Interviewer: What is the target, and where does the binder sit?

Designer: It is a DUF721 domain-containing protein from Spirochaetota. An antibody Fv is modelled against a mostly helical surface that mixes charged and hydrophobic side chains. All structures and outcomes here are computed, so experiments might disagree.

Interviewer: The target sequence is: MRDEGTEKILEKLLARLHCDDSNPYASLHRQWMDIVGVDLIAHVKLADVKGHTLVVEVDHPAWSNLVLMRKKQIIGRVRSAFPALDIKLLQLRVTG

The starting design is: VH: QVQLVQSGAEVKKPGASVKVSCKASGYTFTSHFIHWVRQAPGQGLEYMGWINRSSGGTNYAQKFQGRVTMTRDTSISTVYMEVRRLRSDDTAVYYCATKGALSGVWGQGTLVTVSS VL: DIVMTQSPSSLSASVGDRVTITCRASQNILISLHWYQHEPGKAPKLLIYAASSLQGGVTSRFSGSGSGTDFTLTISTLQPEDFATYYCLQTLNDSETFGGGTKVDIK

In silico complex, binder last:
């Protein structure tokens, strides 16, 4: 396990601020609307990338089913846009 | 203002290929997925697939697998859609569009006519 | 592919009429259904997204309803500028599919 706590925190902050297109986390946040679509964007957030797992949060359990039905599409779009991240899995969290 | 400007109308013979361009212009353009849709005369809209203009990754609708190739040139903010082995039923207006669910901007359309 | 069956294929109505257009999906698509207006010579225009959400800049005469497999677009008071063909689009997966379209003509 690599301890890069400070660097990982900074990368996540930059991604949330969307201030650097060359940063893959910032670019993933910027492309998130295109990845999840207009029907999900208001309710489905990119929470984290942990190893090869995309961590996704929904604001209500009702949206979980739609995310799961769209899982292959979401992973496929992330893999197409960010092949170096090698995303293989999607983890779903419910806020709240 | 973000705009998508497509190449001009084309007339082709059956068996030929056509390559339609779609250039993004205007403000800083953050949308990376460019979708393609066509409409044959007297027919409905038909979804063709997408290209991610940054990575070059593509996804084609099943009907177009094997005949359609999408590419990009990041230096001029342009994507291309090529249809090979043209048939008369490929006569259509071809559109590029941004964002998921085609909720962003659309190009003006490119008429491709395939006739003997 | 998910088949979208749109009806009617065409209709004639008078200015002021209430118009309803339906789409049926061949499988459950939840709310991944969007409505477009298409005028000849112009690019399609998004009216309604996610079954019922009105796109910004679109008049509130348009409304959408439904979920699962059955969806409806309603024009509450038809205006002369509403002459067009209307399409539904499903976006549950990357093999997105349009309905066959509904042409609205003024009587």

Numbering is sequential along each chain. Binder residues carry VH or VL, and the rest are the target's. Would VH A101->T/VL I31->L count as affinity maturation?

Designer: No, predicted affinity erodes. VH T101 loses alanine's contact with V38, and VL L31 keeps W63 but loses L66. Either loss of packing could be responsible, and the starting design stays.

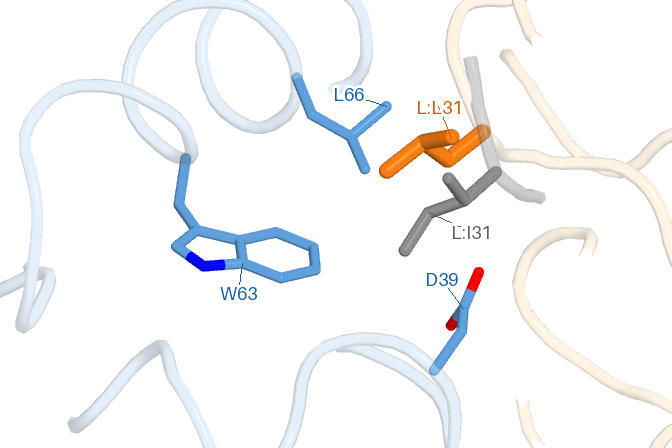
VL I31->L near W63 and L66, with the old side chain gray, the new orange and target residues blue. Throughout, dashed lines are the polar contacts of just the one model drawn; some don't hold up in repeat predictions, and the text doesn't count them.

Interviewer: Does VH H32->R/VH F33->Y/VL N93->S disrupt association?

Designer: Yes, severely in the prediction, leaving no reliable binding arrangement. Beforehand, VH H32 contacts Q31 and D34, VH F33 lies against D34, I35, R77 and A81, and VL N93 grazes Q73. Disturbing the VH pair seems the likelier cause.

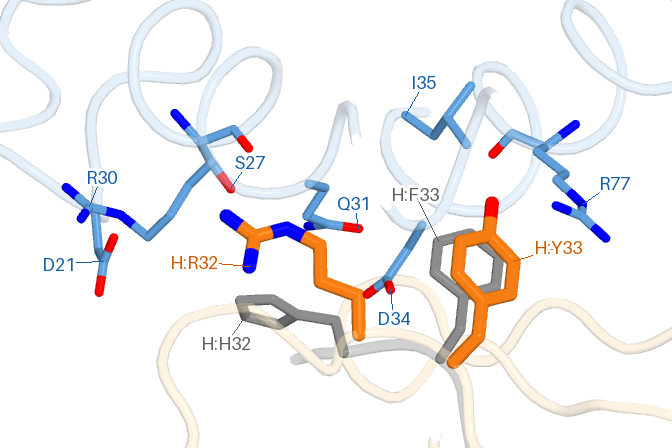
VH H32->R/VH F33->Y overlaid on the earlier pose near Q31, D34 and R77.

Interviewer: Is VH R53->P/VH L102->S a gain, a loss or neutral?

Designer: A predicted gain, making it the best design so far. Neither position holds a steady target contact before or after, so the effect may come through loop shape. Nearby, the VH T30 backbone gains a hydrogen bond to Q31, and VH F33 also settles against Q31.

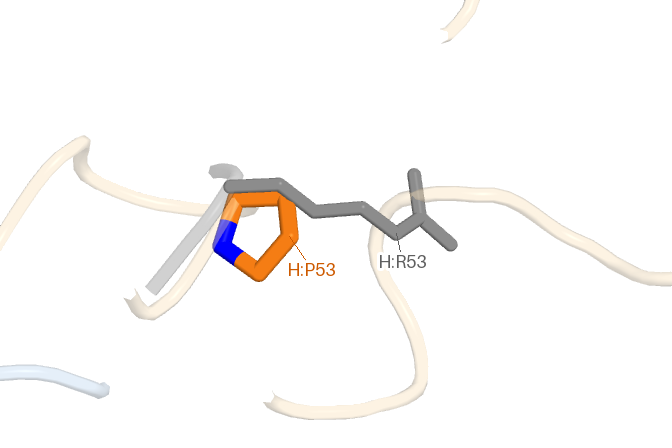
VH R53->P, with no target residue close enough to draw.

Interviewer: Would ordering VH H32->R/VH G100->I/VL I31->A give me a better binder?

Designer: No, a far worse one is predicted, with no dependable placement. The substitutions put at risk the VH H32 hydrogen bond to D34 and VL I31 packing against W63, while adding bulk near M33. Their effects cannot be separated.

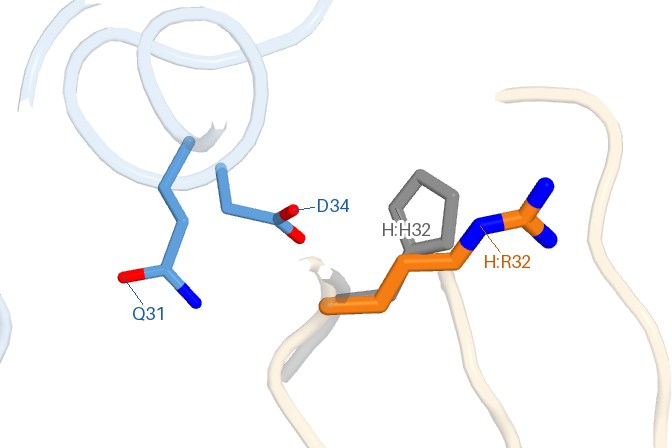
VH H32->R overlaid on the earlier pose near Q31 and D34.

Interviewer: How does VH H32->Y/VH H35->E/VH G100->M affect the favourability of binding?

Designer: Computed favourability drops sharply, and the docking becomes uncertain. The histidine that bonds to D34 is again replaced, while a negative charge arrives near R77 and a long side chain near M33. Tyrosine may fit poorly beside D34, but any of the three could contribute.

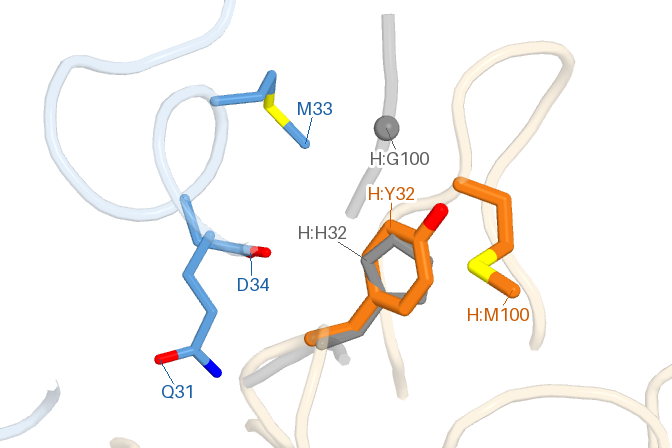
VH H32->Y/VH G100->M overlaid on the earlier pose near M33 and D34.

Interviewer: Does VH S55->A/VL L92->F mature affinity?

Designer: No, predicted affinity stays about flat, so neither is kept. VH A55 gives up serine's hydrogen bond to the S80 backbone and rests against F82. VL F92 packs against R70 instead of M69. These exchanges may roughly cancel.

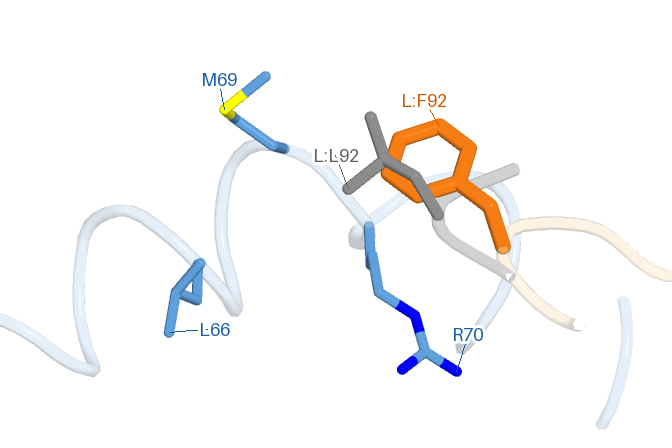
VL L92->F near L66, M69 and R70.

Interviewer: Is association disrupted by VH F33->L/VH H35->V?

Designer: Yes, modelled association suffers badly, and no credible complex emerges. The VH F33 ring spans Q31, D34 and R77, whereas VH H35 only brushes R77. Leucine is hydrophobic too, but may be unable to replace that broad, flat surface.

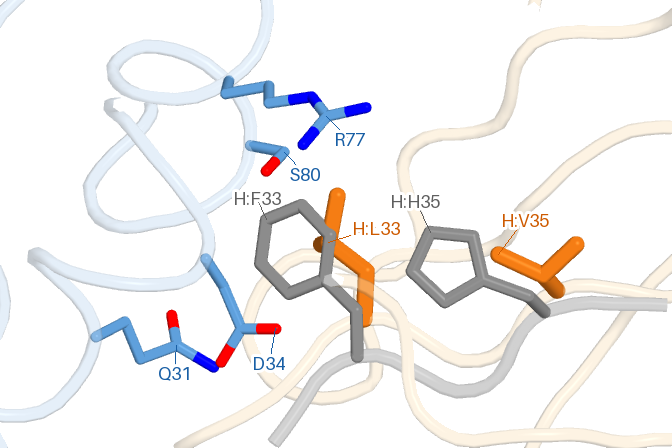
VH F33->L/VH H35->V overlaid on the earlier pose near D34 and R77.

Interviewer: How would you label VH F33->Y/VL L30->P: gain, loss or neutral?

Designer: A large predicted loss, without a trustworthy pose. Tyrosine adds a hydroxyl to the ring beside D34 and R77, and proline replaces a leucine that covers N65, L66 and M69. Both patches may suffer.

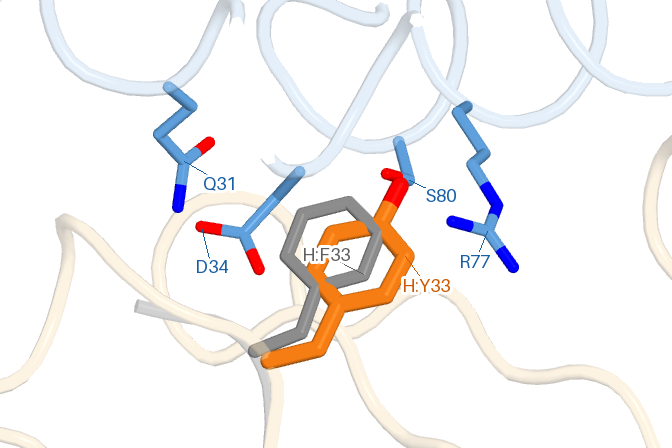
VH F33->Y overlaid on the earlier pose near Q31, D34 and R77.

Interviewer: Would VH S31->F/VH F33->R/VL N93->R be a better binder to order?

Designer: No, it is expected to be much worse, and its placement is unresolved. VH S31 originally sits against R30, and VL N93 skims Q73. Replacing the VH F33 ring with arginine brings positive charge near R77, so repulsion is one plausible cause.

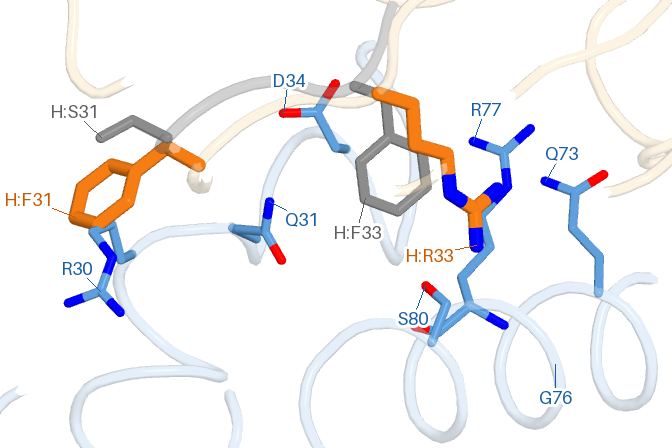
VH S31->F/VH F33->R overlaid on the earlier pose near R30, D34 and R77.

Interviewer: What does VH S54->I/VH S55->G do to binding favourability?

Designer: It goes up in the prediction, and this mutant becomes the best design so far. Where serine hardly reaches the target, VH I54 packs against Q31, A81 and F82. That largely hydrophobic contact plausibly outweighs the hydrogen bonds to the S80 backbone lost from VH S55 and VH N52, though glycine may also help the loop adjust.

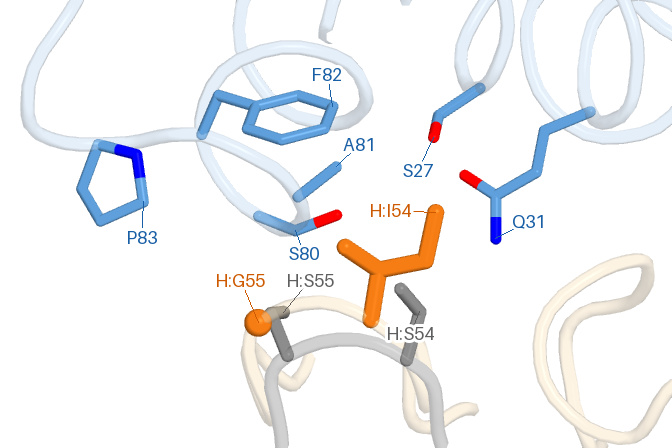
VH S54->I/VH S55->G near Q31, S80, A81 and F82.

Interviewer: Is VH I54->V/VL L30->Q/VL D94->N affinity-maturing?

Designer: No, computed affinity is about level, so it is set aside. VH V54 still reaches F82, and VL Q30 trades M69 packing for hydrogen bonds to R70 and the L66 backbone. VL N94 replaces the salt bridge to R77 with a hydrogen bond, suggesting that a neutral polar partner can serve in this combination.

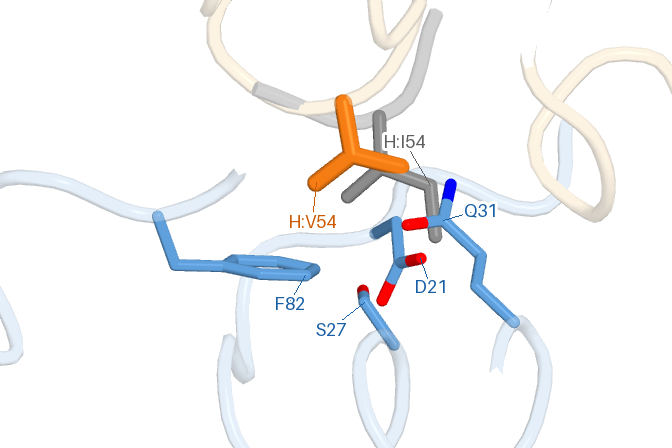
VH I54->V near S27 and F82, with the old binder overlaid on the new pose.

Interviewer: Does VH F33->Q/VL L92->E interfere with association?

Designer: Yes, heavily, according to the prediction, which offers no convincing pose. Glutamine removes the ring against Q31, D34 and R77, and glutamate puts a charge where leucine meets M69. Both sites may need nonpolar surface.

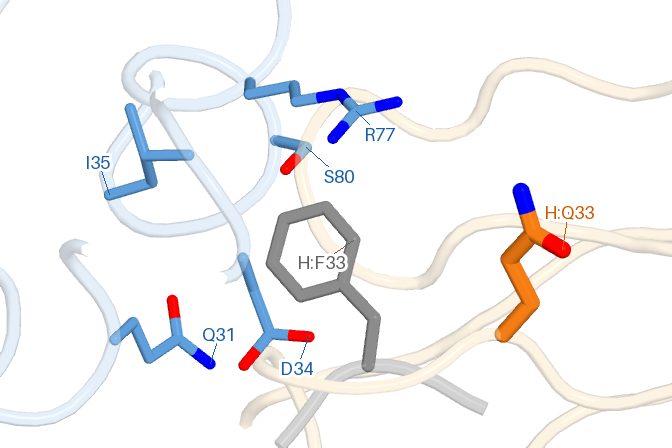
VH F33->Q overlaid on the earlier pose near Q31, D34 and R77.

Interviewer: Gain, loss or neutral for VH S31->N/VH I54->N/VL D94->I?

Designer: A large computed loss. VH N54 hydrogen-bonds to S27 but gives up packing against Q31, A81 and F82. VL I94 touches R77 without being able to pair with its charge. VH N31, like the serine, makes only glancing contact, so the other two look more responsible.

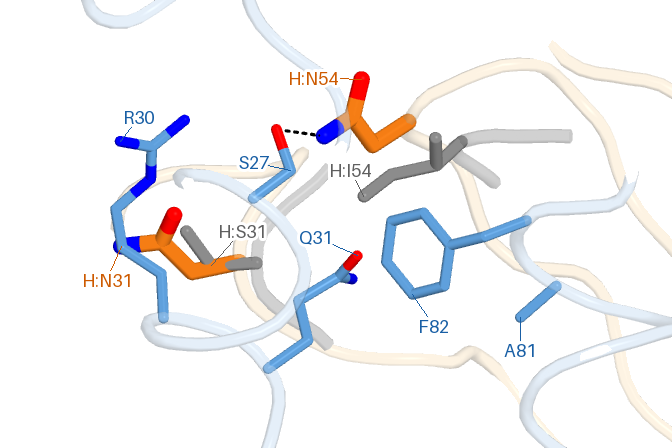
VH S31->N/VH I54->N near S27, R30 and F82.

Interviewer: If I order VH S31->N/VH K99->I/VH G100->P, do I get a better binder?

Designer: Yes, a better one is predicted, and it becomes the best design so far. Here VH N31 lies against R30 and hydrogen-bonds to it. VH I99 has no stable contact and VH P100 grazes V38, where both predecessors grazed M33. Proline may stiffen the loop. VL N93 also gains contacts with M69 and R70, so no single substitution can take the credit.

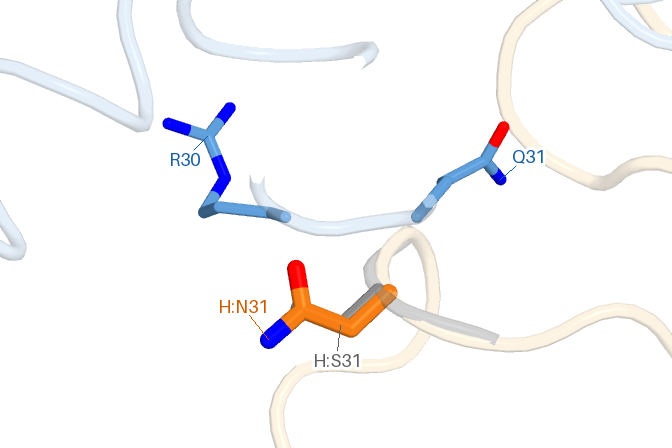
VH S31->N near R30 and Q31.

Interviewer: How does binding favourability respond to VL N93->D/VL D94->F?

Designer: It falls steeply in the model. VL D93 loses asparagine's contacts with M69, R70 and Q73. VL F94 lies against Q73, I74 and R77 but forfeits the salt bridge. Added packing apparently cannot replace this polar network.

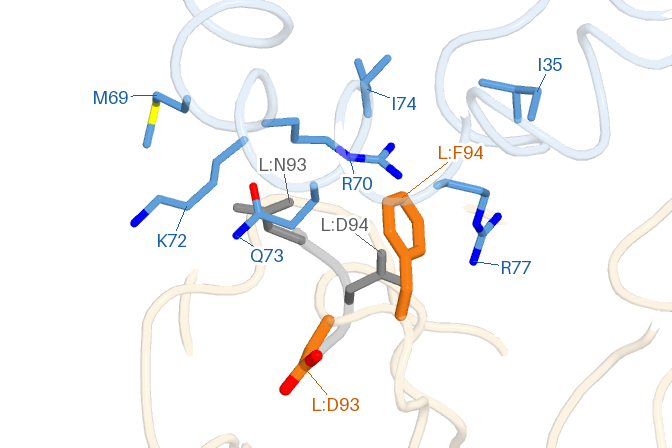
VL N93->D/VL D94->F near M69, R70, Q73 and R77.

Interviewer: Would VH T30->S/VH N52->D mature affinity?

Designer: No, predicted affinity erodes greatly, with no reliable complex. VH T30 bonds to Q31 through its backbone, which serine could preserve. VH N52 hydrogen-bonds to Q31 and S80, and aspartate swaps its donor group for a charge, making that the likelier problem.

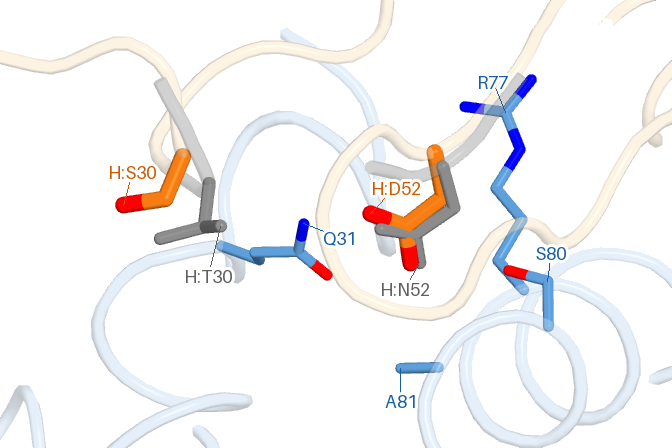
VH T30->S/VH N52->D overlaid on the earlier pose near Q31 and S80.

Interviewer: Which design is best overall?

Designer: The one carrying VH S31->N/VH R53->P/VH S54->I/VH S55->G/VH K99->I/VH G100->P/VH L102->S, with VL unchanged. It is predicted to bind far better than the start, with a confidently modelled interface.

Its sequence is: VH: QVQLVQSGAEVKKPGASVKVSCKASGYTFTNHFIHWVRQAPGQGLEYMGWINPIGGGTNYAQKFQGRVTMTRDTSISTVYMEVRRLRSDDTAVYYCATIPASSGVWGQGTLVTVSS VL: DIVMTQSPSSLSASVGDRVTITCRASQNILISLHWYQHEPGKAPKLLIYAASSLQGGVTSRFSGSGSGTDFTLTISTLQPEDFATYYCLQTLNDSETFGGGTKVDIK

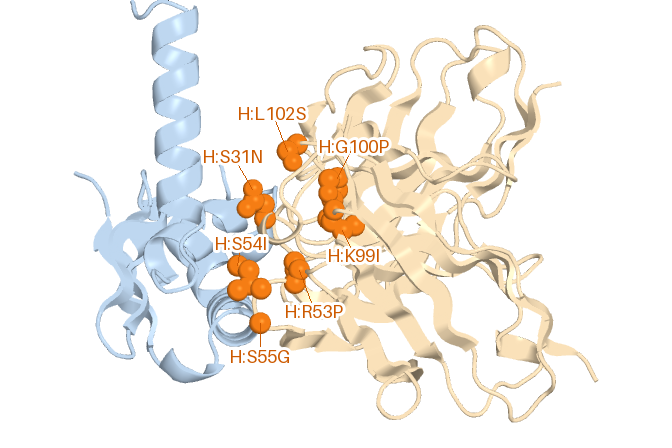
The final complex, with the target pale blue, the binder pale orange and changed side chains as orange spheres.

Interviewer: What does this target want from a binder?

Designer: The predictions favour phenylalanine at VH 33 against Q31, D34 and R77, surrounded by hydrogen-bonding partners: VH N31 for R30, VH H32 for D34, and VH N52 for Q31 and S80. They favour a branched hydrophobic residue at VH 54 beside F82. Elsewhere, VL L30, VL I31 and VL L92 cover W63, L66 and M69, while VL S32 and VL N93 supply hydrogen bonds and VL D94 and VL E96 pair with R77.

They argue against replacing VH H32 or VH F33, placing aspartate at VH 52 or VL 93, and making VH 54 polar or VL 94 hydrophobic, although each warning rests on mutants with several substitutions.